# Shaping a nanobody against a helix-turn-helix regulator

Our starting design is a nanobody that sits against two helices, and the loops following them, of a helix-turn-helix transcriptional regulator from Burkholderiaceae. All structures and binding outcomes here come from computation, not measurement.

Target: MNSNDDDALGALEMRMRAIVAENIRAARARRALSQDEMAELAGVHRNYLGSIEREQRNISIESLCKLALALGCEPFELLQTDFTPRRQ

Starting nanobody: QVQLVESGGGLVQAGGSLRLSCVVSGSFSVIVIMGWYRQAPGKQRELVAAITGGGRLNYVDSVKGRFTISKDNAKKTVYLQMNSLKPEDTADYFCNLIVYSGGPLDVWGQGTQVTVSS

In silico complex, binder last:
């Protein structure tokens, strides 16, 4: 059984994975980019992006910045719960 | 602050060629991604071609071998050379830049119409 600190960490990580995944999916869709196109433009592996969007992987700071640059937004915007994707 | 001016669209016969230009003006530090998108009537906008500041290229499959994206950094201009045009290429073509200027900015042009007659 995990300690209270381990339970809180896991819950926070799950929530952040979901926020990041939703924001990336929404921003990519508004630009009409496939996962393959997005990954190519951002310089990340397509399977890695897919894993992030399925909430199956923690995103590195490096990858967060690469994706934010390719989407034309600040990295912190991809961490917000009320993110509005930038222009299509 | 940053503006795009597109030109080069028009009416052309199938098999013909057109060259689209997108001139970038205003102040920014670096261009991150330069791209052309297109939107045909009743369809969603799609990426046609893009080039990153580092030179990575992406083309939609339907234009590979026929279209070439290029840039002239001195003129701050992005080009799309469109050869062997087909009626299916008929669309509004939009220049898109992602630039860094104190932060990333996503900038779009007004579009230029390309009509390919059979």

Numbering runs sequentially along each chain, without an antibody scheme. In CDR1, the binder's V32 and I33 rest on target L69, L41 and A70. In CDR2, R56 and N58 meet target E40. In CDR3, I98, Y100 and P104 cover the target from L69 to E74. Binder Y37, N96 and D106 make polar bonds to target R31, while framework L47 lies against target L33 and E37.

Every change below is in the binder and is judged against the best design so far.

## 1. I98->P + G103->R

I98 lies against target A70, L71 and G72, while G103 grazes target E74. If you try I98->P + G103->R, what would you anticipate for binding?

A steep predicted decline, with no reliable pose. Proline may distort CDR3, though the changes are not tested separately. We keep the starting design.

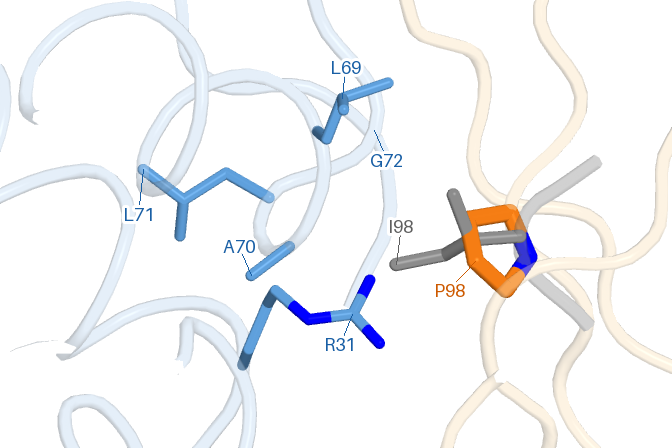
I98->P laid onto the earlier pose near target R31 and L69 to G72, with old side chains gray, new ones orange and target residues blue. Each close-up shows one of several predicted models, with close polar atoms joined by dashes; only those that persist from model to model count as bonds in the text.

## 2. N58->H + P104->A

N58 touches target E40, and P104 covers target L69 and G72 to E74. Would the nanobody bind better or worse after N58->H + P104->A?

Neither: predicted binding is similar, and the starting design stays. H58 hydrogen-bonds to target E37 and E40. A104 loses target L69 but gains a backbone hydrogen bond to E74, so gains and losses may cancel.

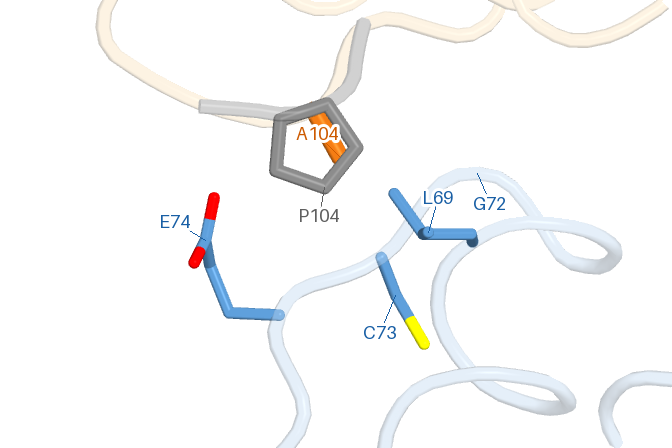
P104->A beside target L69, G72, C73 and E74.

## 3. V32->F + R56->M

V32 rests on target L69, and R56 hydrogen-bonds to the backbone of target E40. Is V32->F + R56->M harmful or helpful?

Very harmful, the prediction says, and we drop it. No convincing complex forms. Phenylalanine may crowd the helix, and methionine cannot donate arginine's hydrogen bond.

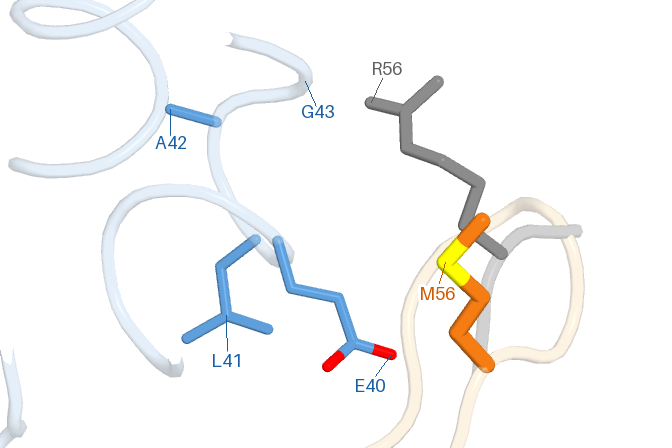
R56->M near target E40 to G43.

## 4. N58->Y + N96->A + I98->G + L105->A

N58 meets target E40, N96 hydrogen-bonds to target R31, I98 covers target A70 to G72, and L105 brushes that G72. With N58->Y + N96->A + I98->G + L105->A, does the binder become less sticky?

Yes, far less in the model, which cannot place it with confidence. Trimming CDR3 plausibly removes both polar and greasy contact. The starting design stands.

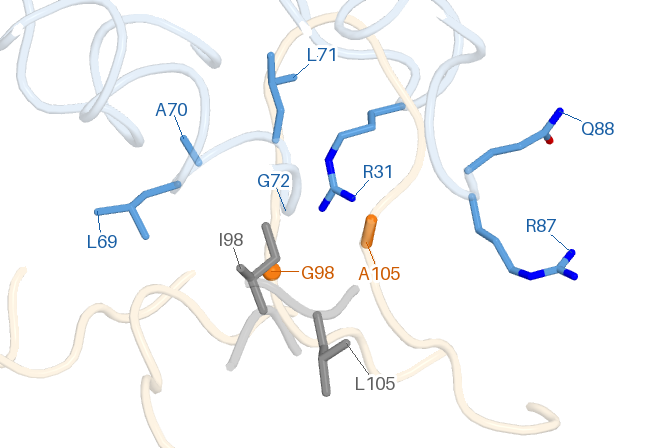
I98->G and L105->A laid onto the earlier pose near target R31, L69 to G72, R87 and Q88.

## 5. R56->K + G103->R

R56 bonds to the backbone of target E40, and G103 skims target E74. What would you expect from R56->K + G103->R?

A predicted improvement, and we carry both forward. K56 lies against target E40, while R103 still hardly reaches target E74. Extra positive charge may suit this acidic surface, but the contacts do not explain the gain. G103->R is evidently tolerable here, which casts suspicion on the proline in step 1.

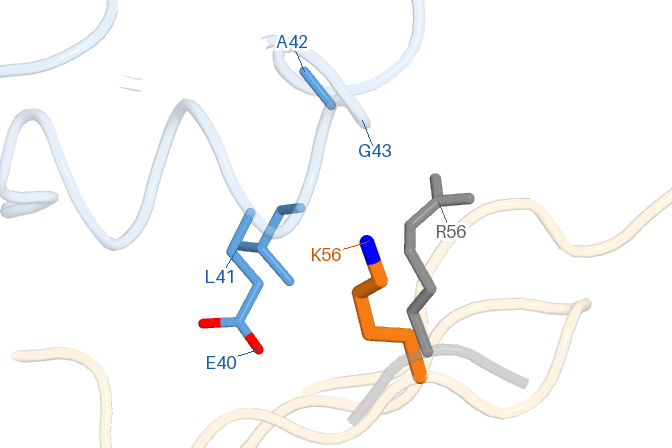
R56->K near target E40 to G43.

## 6. N58->Y

N58 now hydrogen-bonds to target E40. Is binding better or worse after N58->Y alone?

Better, by prediction, so we keep it. Y58 lies across target E37 and E40 and hydrogen-bonds to E37. Binder K56 gains a salt bridge to target E40, and binder L47 reaches target L41, although I98 loses target L71. A ring with a polar group probably suits glutamates, covering their carbon stems while bonding to a charged tip.

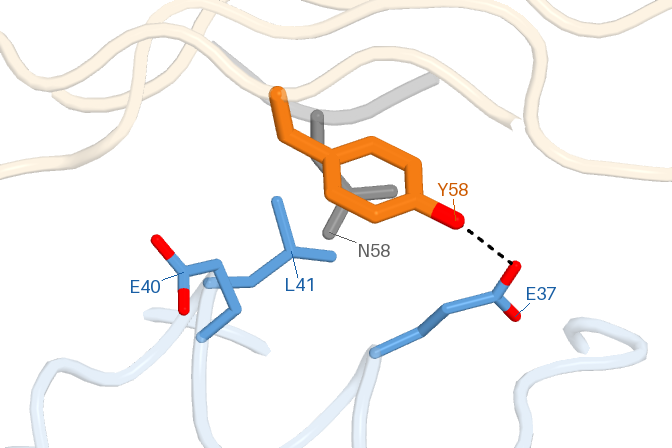
N58->Y beside target E37, E40 and L41.

## 7. S29->R + T52->I + R103->P + P104->V

S29 has no lasting target contact, T52 touches target L41, R103 grazes target E74, and P104 covers target L69 and G72 to E74. Does S29->R + T52->I + R103->P + P104->V help or harm?

It helps predicted binding, and all four changes carry forward. I52 spans target E40 and L41. V104 keeps proline's contacts and adds a backbone hydrogen bond to target E74, which proline, lacking an amide hydrogen, cannot donate. R29 and P103 contribute little direct contact. Positions 52 and 104 look the likeliest contributors, but neither is isolated.

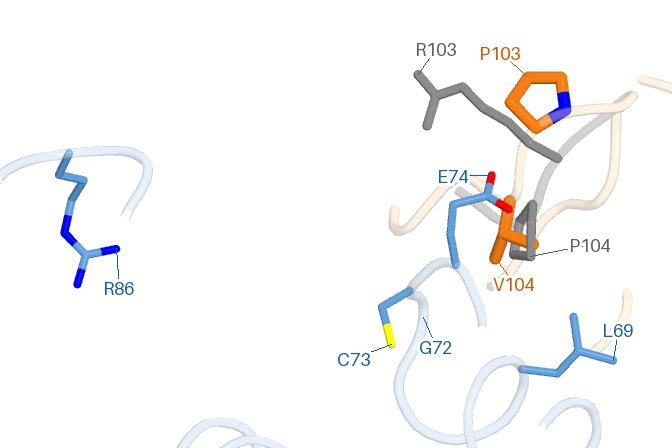
P104->V and R103->P near target L69, G72 to E74 and R86.

## 8. I98->F

I98 now rests only on target G72. Does I98->F make the binder less sticky?

Yes, predicted binding falls sharply and no dependable pose emerges. The ring is probably too bulky for a spot so close to the target's backbone. We retain isoleucine.

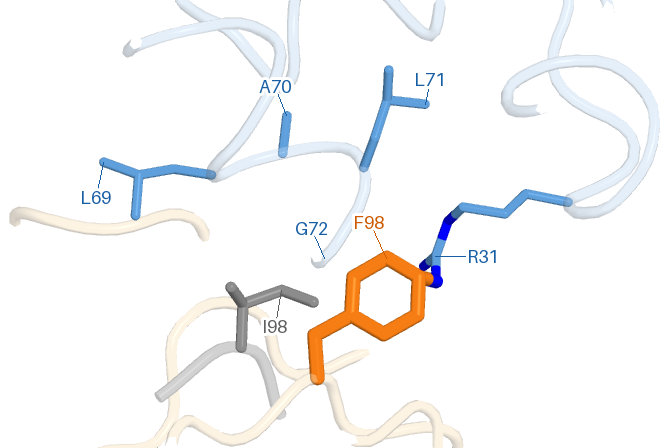
I98->F near target R31 and L69 to G72.

## 9. I52->T + Y58->N + G102->P + P103->R

I52 and Y58 together cover target E37, E40 and L41. G102 makes no steady contact, and P103 brushes target E74. What do you anticipate from I52->T + Y58->N + G102->P + P103->R?

A predicted decline, so we discard it. T52 scarcely reaches target L41, binder L47 loses that leucine, and N58 holds only target E40. P102 and R103 add no contact. Thinner coverage of this helix is the likely cost.

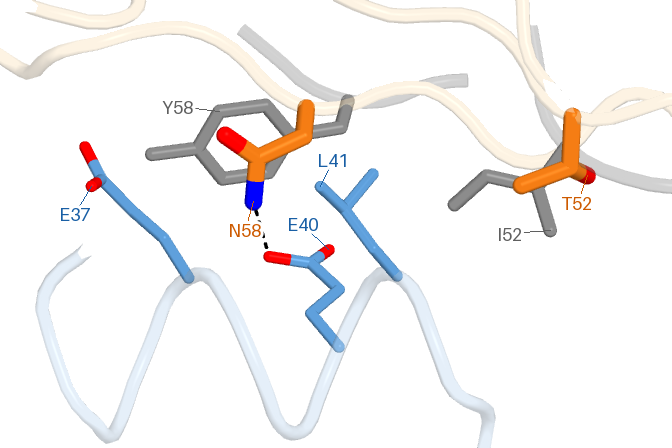
Y58->N and I52->T beside target E37, E40 and L41.

## 10. V32->F + I33->T + I52->K + V104->A

V32 touches target L69, I33 and I52 share target L41, and V104 covers target L69 and G72 to E74. Would binding be better or worse after V32->F + I33->T + I52->K + V104->A?

Far worse in the prediction, with no trustworthy placement, and we keep none of them. Polar side chains probably suit target L41 poorly. V32->F also appears in step 3, making it another suspect.

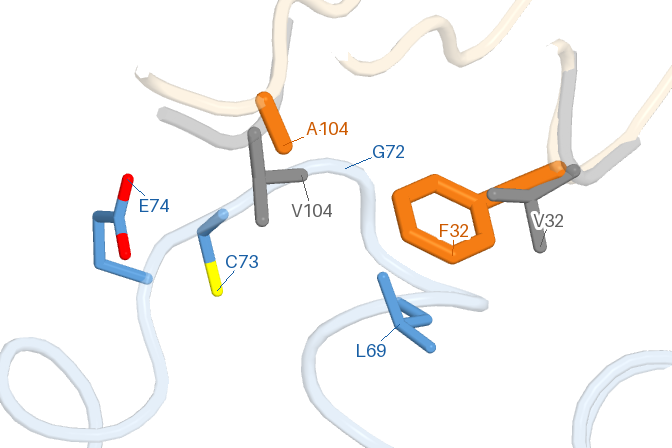
V104->A and V32->F laid onto the earlier pose near target L69 and G72 to E74.

## 11. K56->Y + I98->L

K56 forms a salt bridge with target E40, and I98 sits on target G72. Is K56->Y + I98->L harmful or helpful?

Harmful to predicted binding, so we set it aside. Y56 offers target E40 only a neutral hydrogen bond, and L98 shifts to target R31 and A70. Either the lost charge or the altered branching could be responsible.

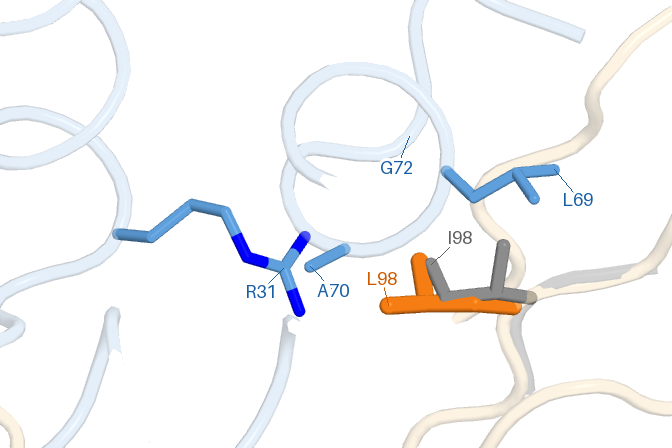
I98->L near target R31, L69, A70 and G72.

## 12. Y58->F + I98->S

Y58 covers target E37 and E40, hydrogen-bonding to E37, while I98 contacts target G72. With Y58->F + I98->S, does the binder lose stickiness?

Yes, a great deal in the model, and neither change stays. F58 keeps the ring contacts without the hydrogen bond. S98 leaves target G72 and bonds to the backbone of target L69. Binder Y37 loses target L33 and binder W108 reaches target Q88, suggesting a shifted fit.

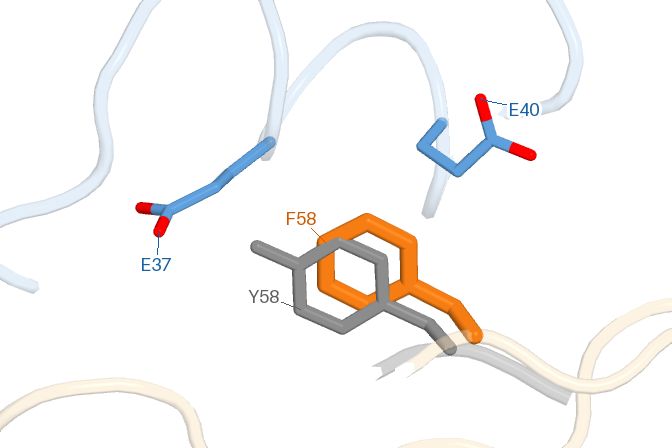
Y58->F beside target E37 and E40.

## 13. I33->A + I52->M

I33 and I52 both press on target L41, and I52 also meets target E40. What outcome would you expect from I33->A + I52->M?

A large predicted decline, so both isoleucines remain. A33 loses steady contact, M52 keeps only target L41, and binder L47 loses target E37. The hydrophobic cluster around the leucine seems to loosen.

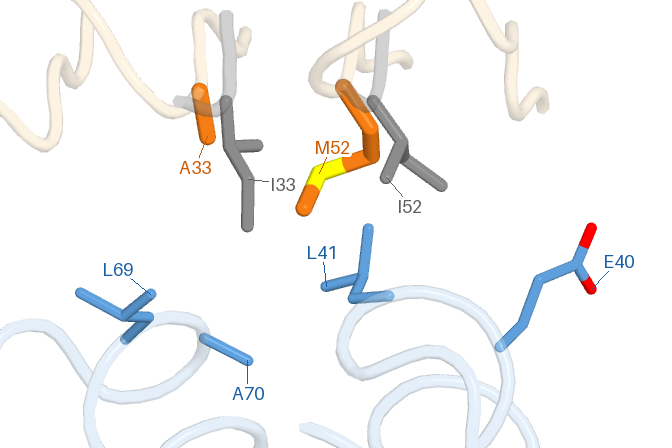
I52->M and I33->A near target E40, L41, L69 and A70.

## 14. Y58->H

Y58 lies along target E37 and E40, with its hydrogen bond to E37. Does the nanobody bind better or worse after Y58->H?

Neither: the prediction is about level, and tyrosine stays. H58 rests on and hydrogen-bonds to target E40 alone. The bond to target E37 thus appears dispensable when another polar ring fills the position.

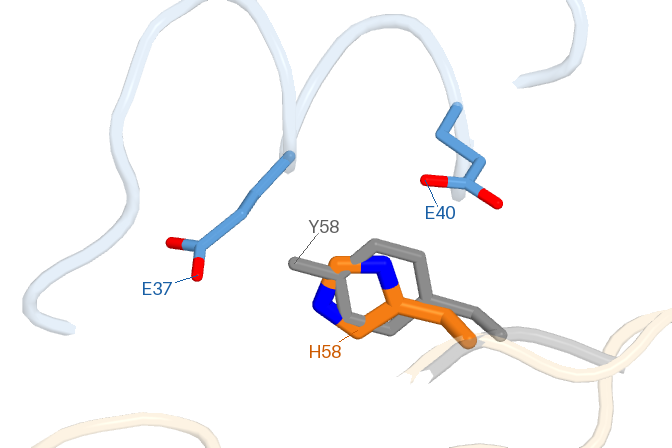
Y58->H beside target E37 and E40.

## 15. R29->P + K56->G + I98->S + V104->I

R29 has no steady partner, K56 pairs with target E40, I98 touches target G72, and V104 covers target L69 and G72 to E74. Is R29->P + K56->G + I98->S + V104->I helpful or harmful?

Severely harmful, as modelled, leaving the pose uncertain. Losing the salt bridge and shrinking position 98 are plausible causes, though we cannot apportion blame. We drop the set.

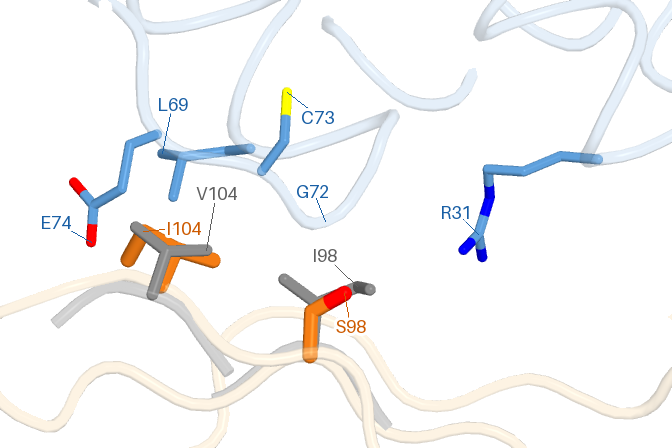
V104->I and I98->S laid onto the earlier pose near target R31, L69 and G72 to E74.

## 16. I33->V + P103->L

I33 leans on target L41, and P103 skims target E74. Does I33->V + P103->L leave the binder less sticky?

Yes, predicted binding weakens, and we keep neither change. V33 only grazes target L41 and L103 remains peripheral, although binder I98 regains target A70. Valine is probably too short, though losing proline's stiffness could also matter.

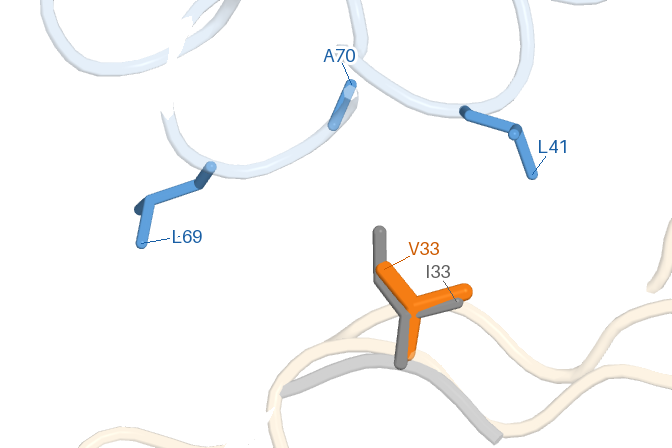
I33->V near target L41, L69 and A70.

## What this target wants

The best design overall comes from step 7 and carries S29->R + T52->I + R56->K + N58->Y + G103->P + P104->V. It is predicted to bind far better than the start, with moderate confidence in its interface.

Final nanobody: QVQLVESGGGLVQAGGSLRLSCVVSGSFRVIVIMGWYRQAPGKQRELVAAIIGGGKLYYVDSVKGRFTISKDNAKKTVYLQMNSLKPEDTADYFCNLIVYSGPVLDVWGQGTQVTVSS

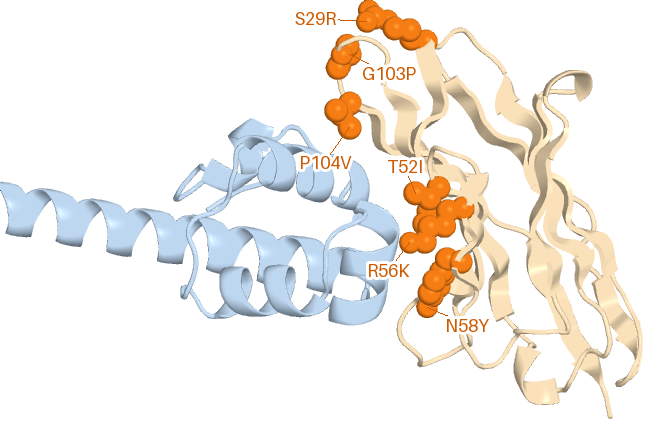
The final complex, with the target pale blue, the binder pale orange and side chains that differ from the start as orange spheres.

The predictions favor hydrophobic cover for target L41, supplied by binder I33, L47 and I52. Beside it, target E37 and E40 suit a lysine at binder position 56 and a polar ring, tyrosine or histidine, at 58.

Along target L69 to E74, the favored binder side chains are compact and greasy: V32, I98 and V104, the last also bonding through its backbone. Binder Y37, N96 and D106 hold target R31 with hydrogen bonds and a salt bridge, though their importance is never tested individually. Binder positions 29, 102 and 103 make little direct contact.

The clearest thing to avoid is a bulky ring at binder position 98, and every variant replacing that isoleucine is predicted to bind worse. With less certainty, because the changes come in groups, the predictions also disfavor phenylalanine at 32, shorter or polar side chains at 33 and 52, and losing the positive charge at 56.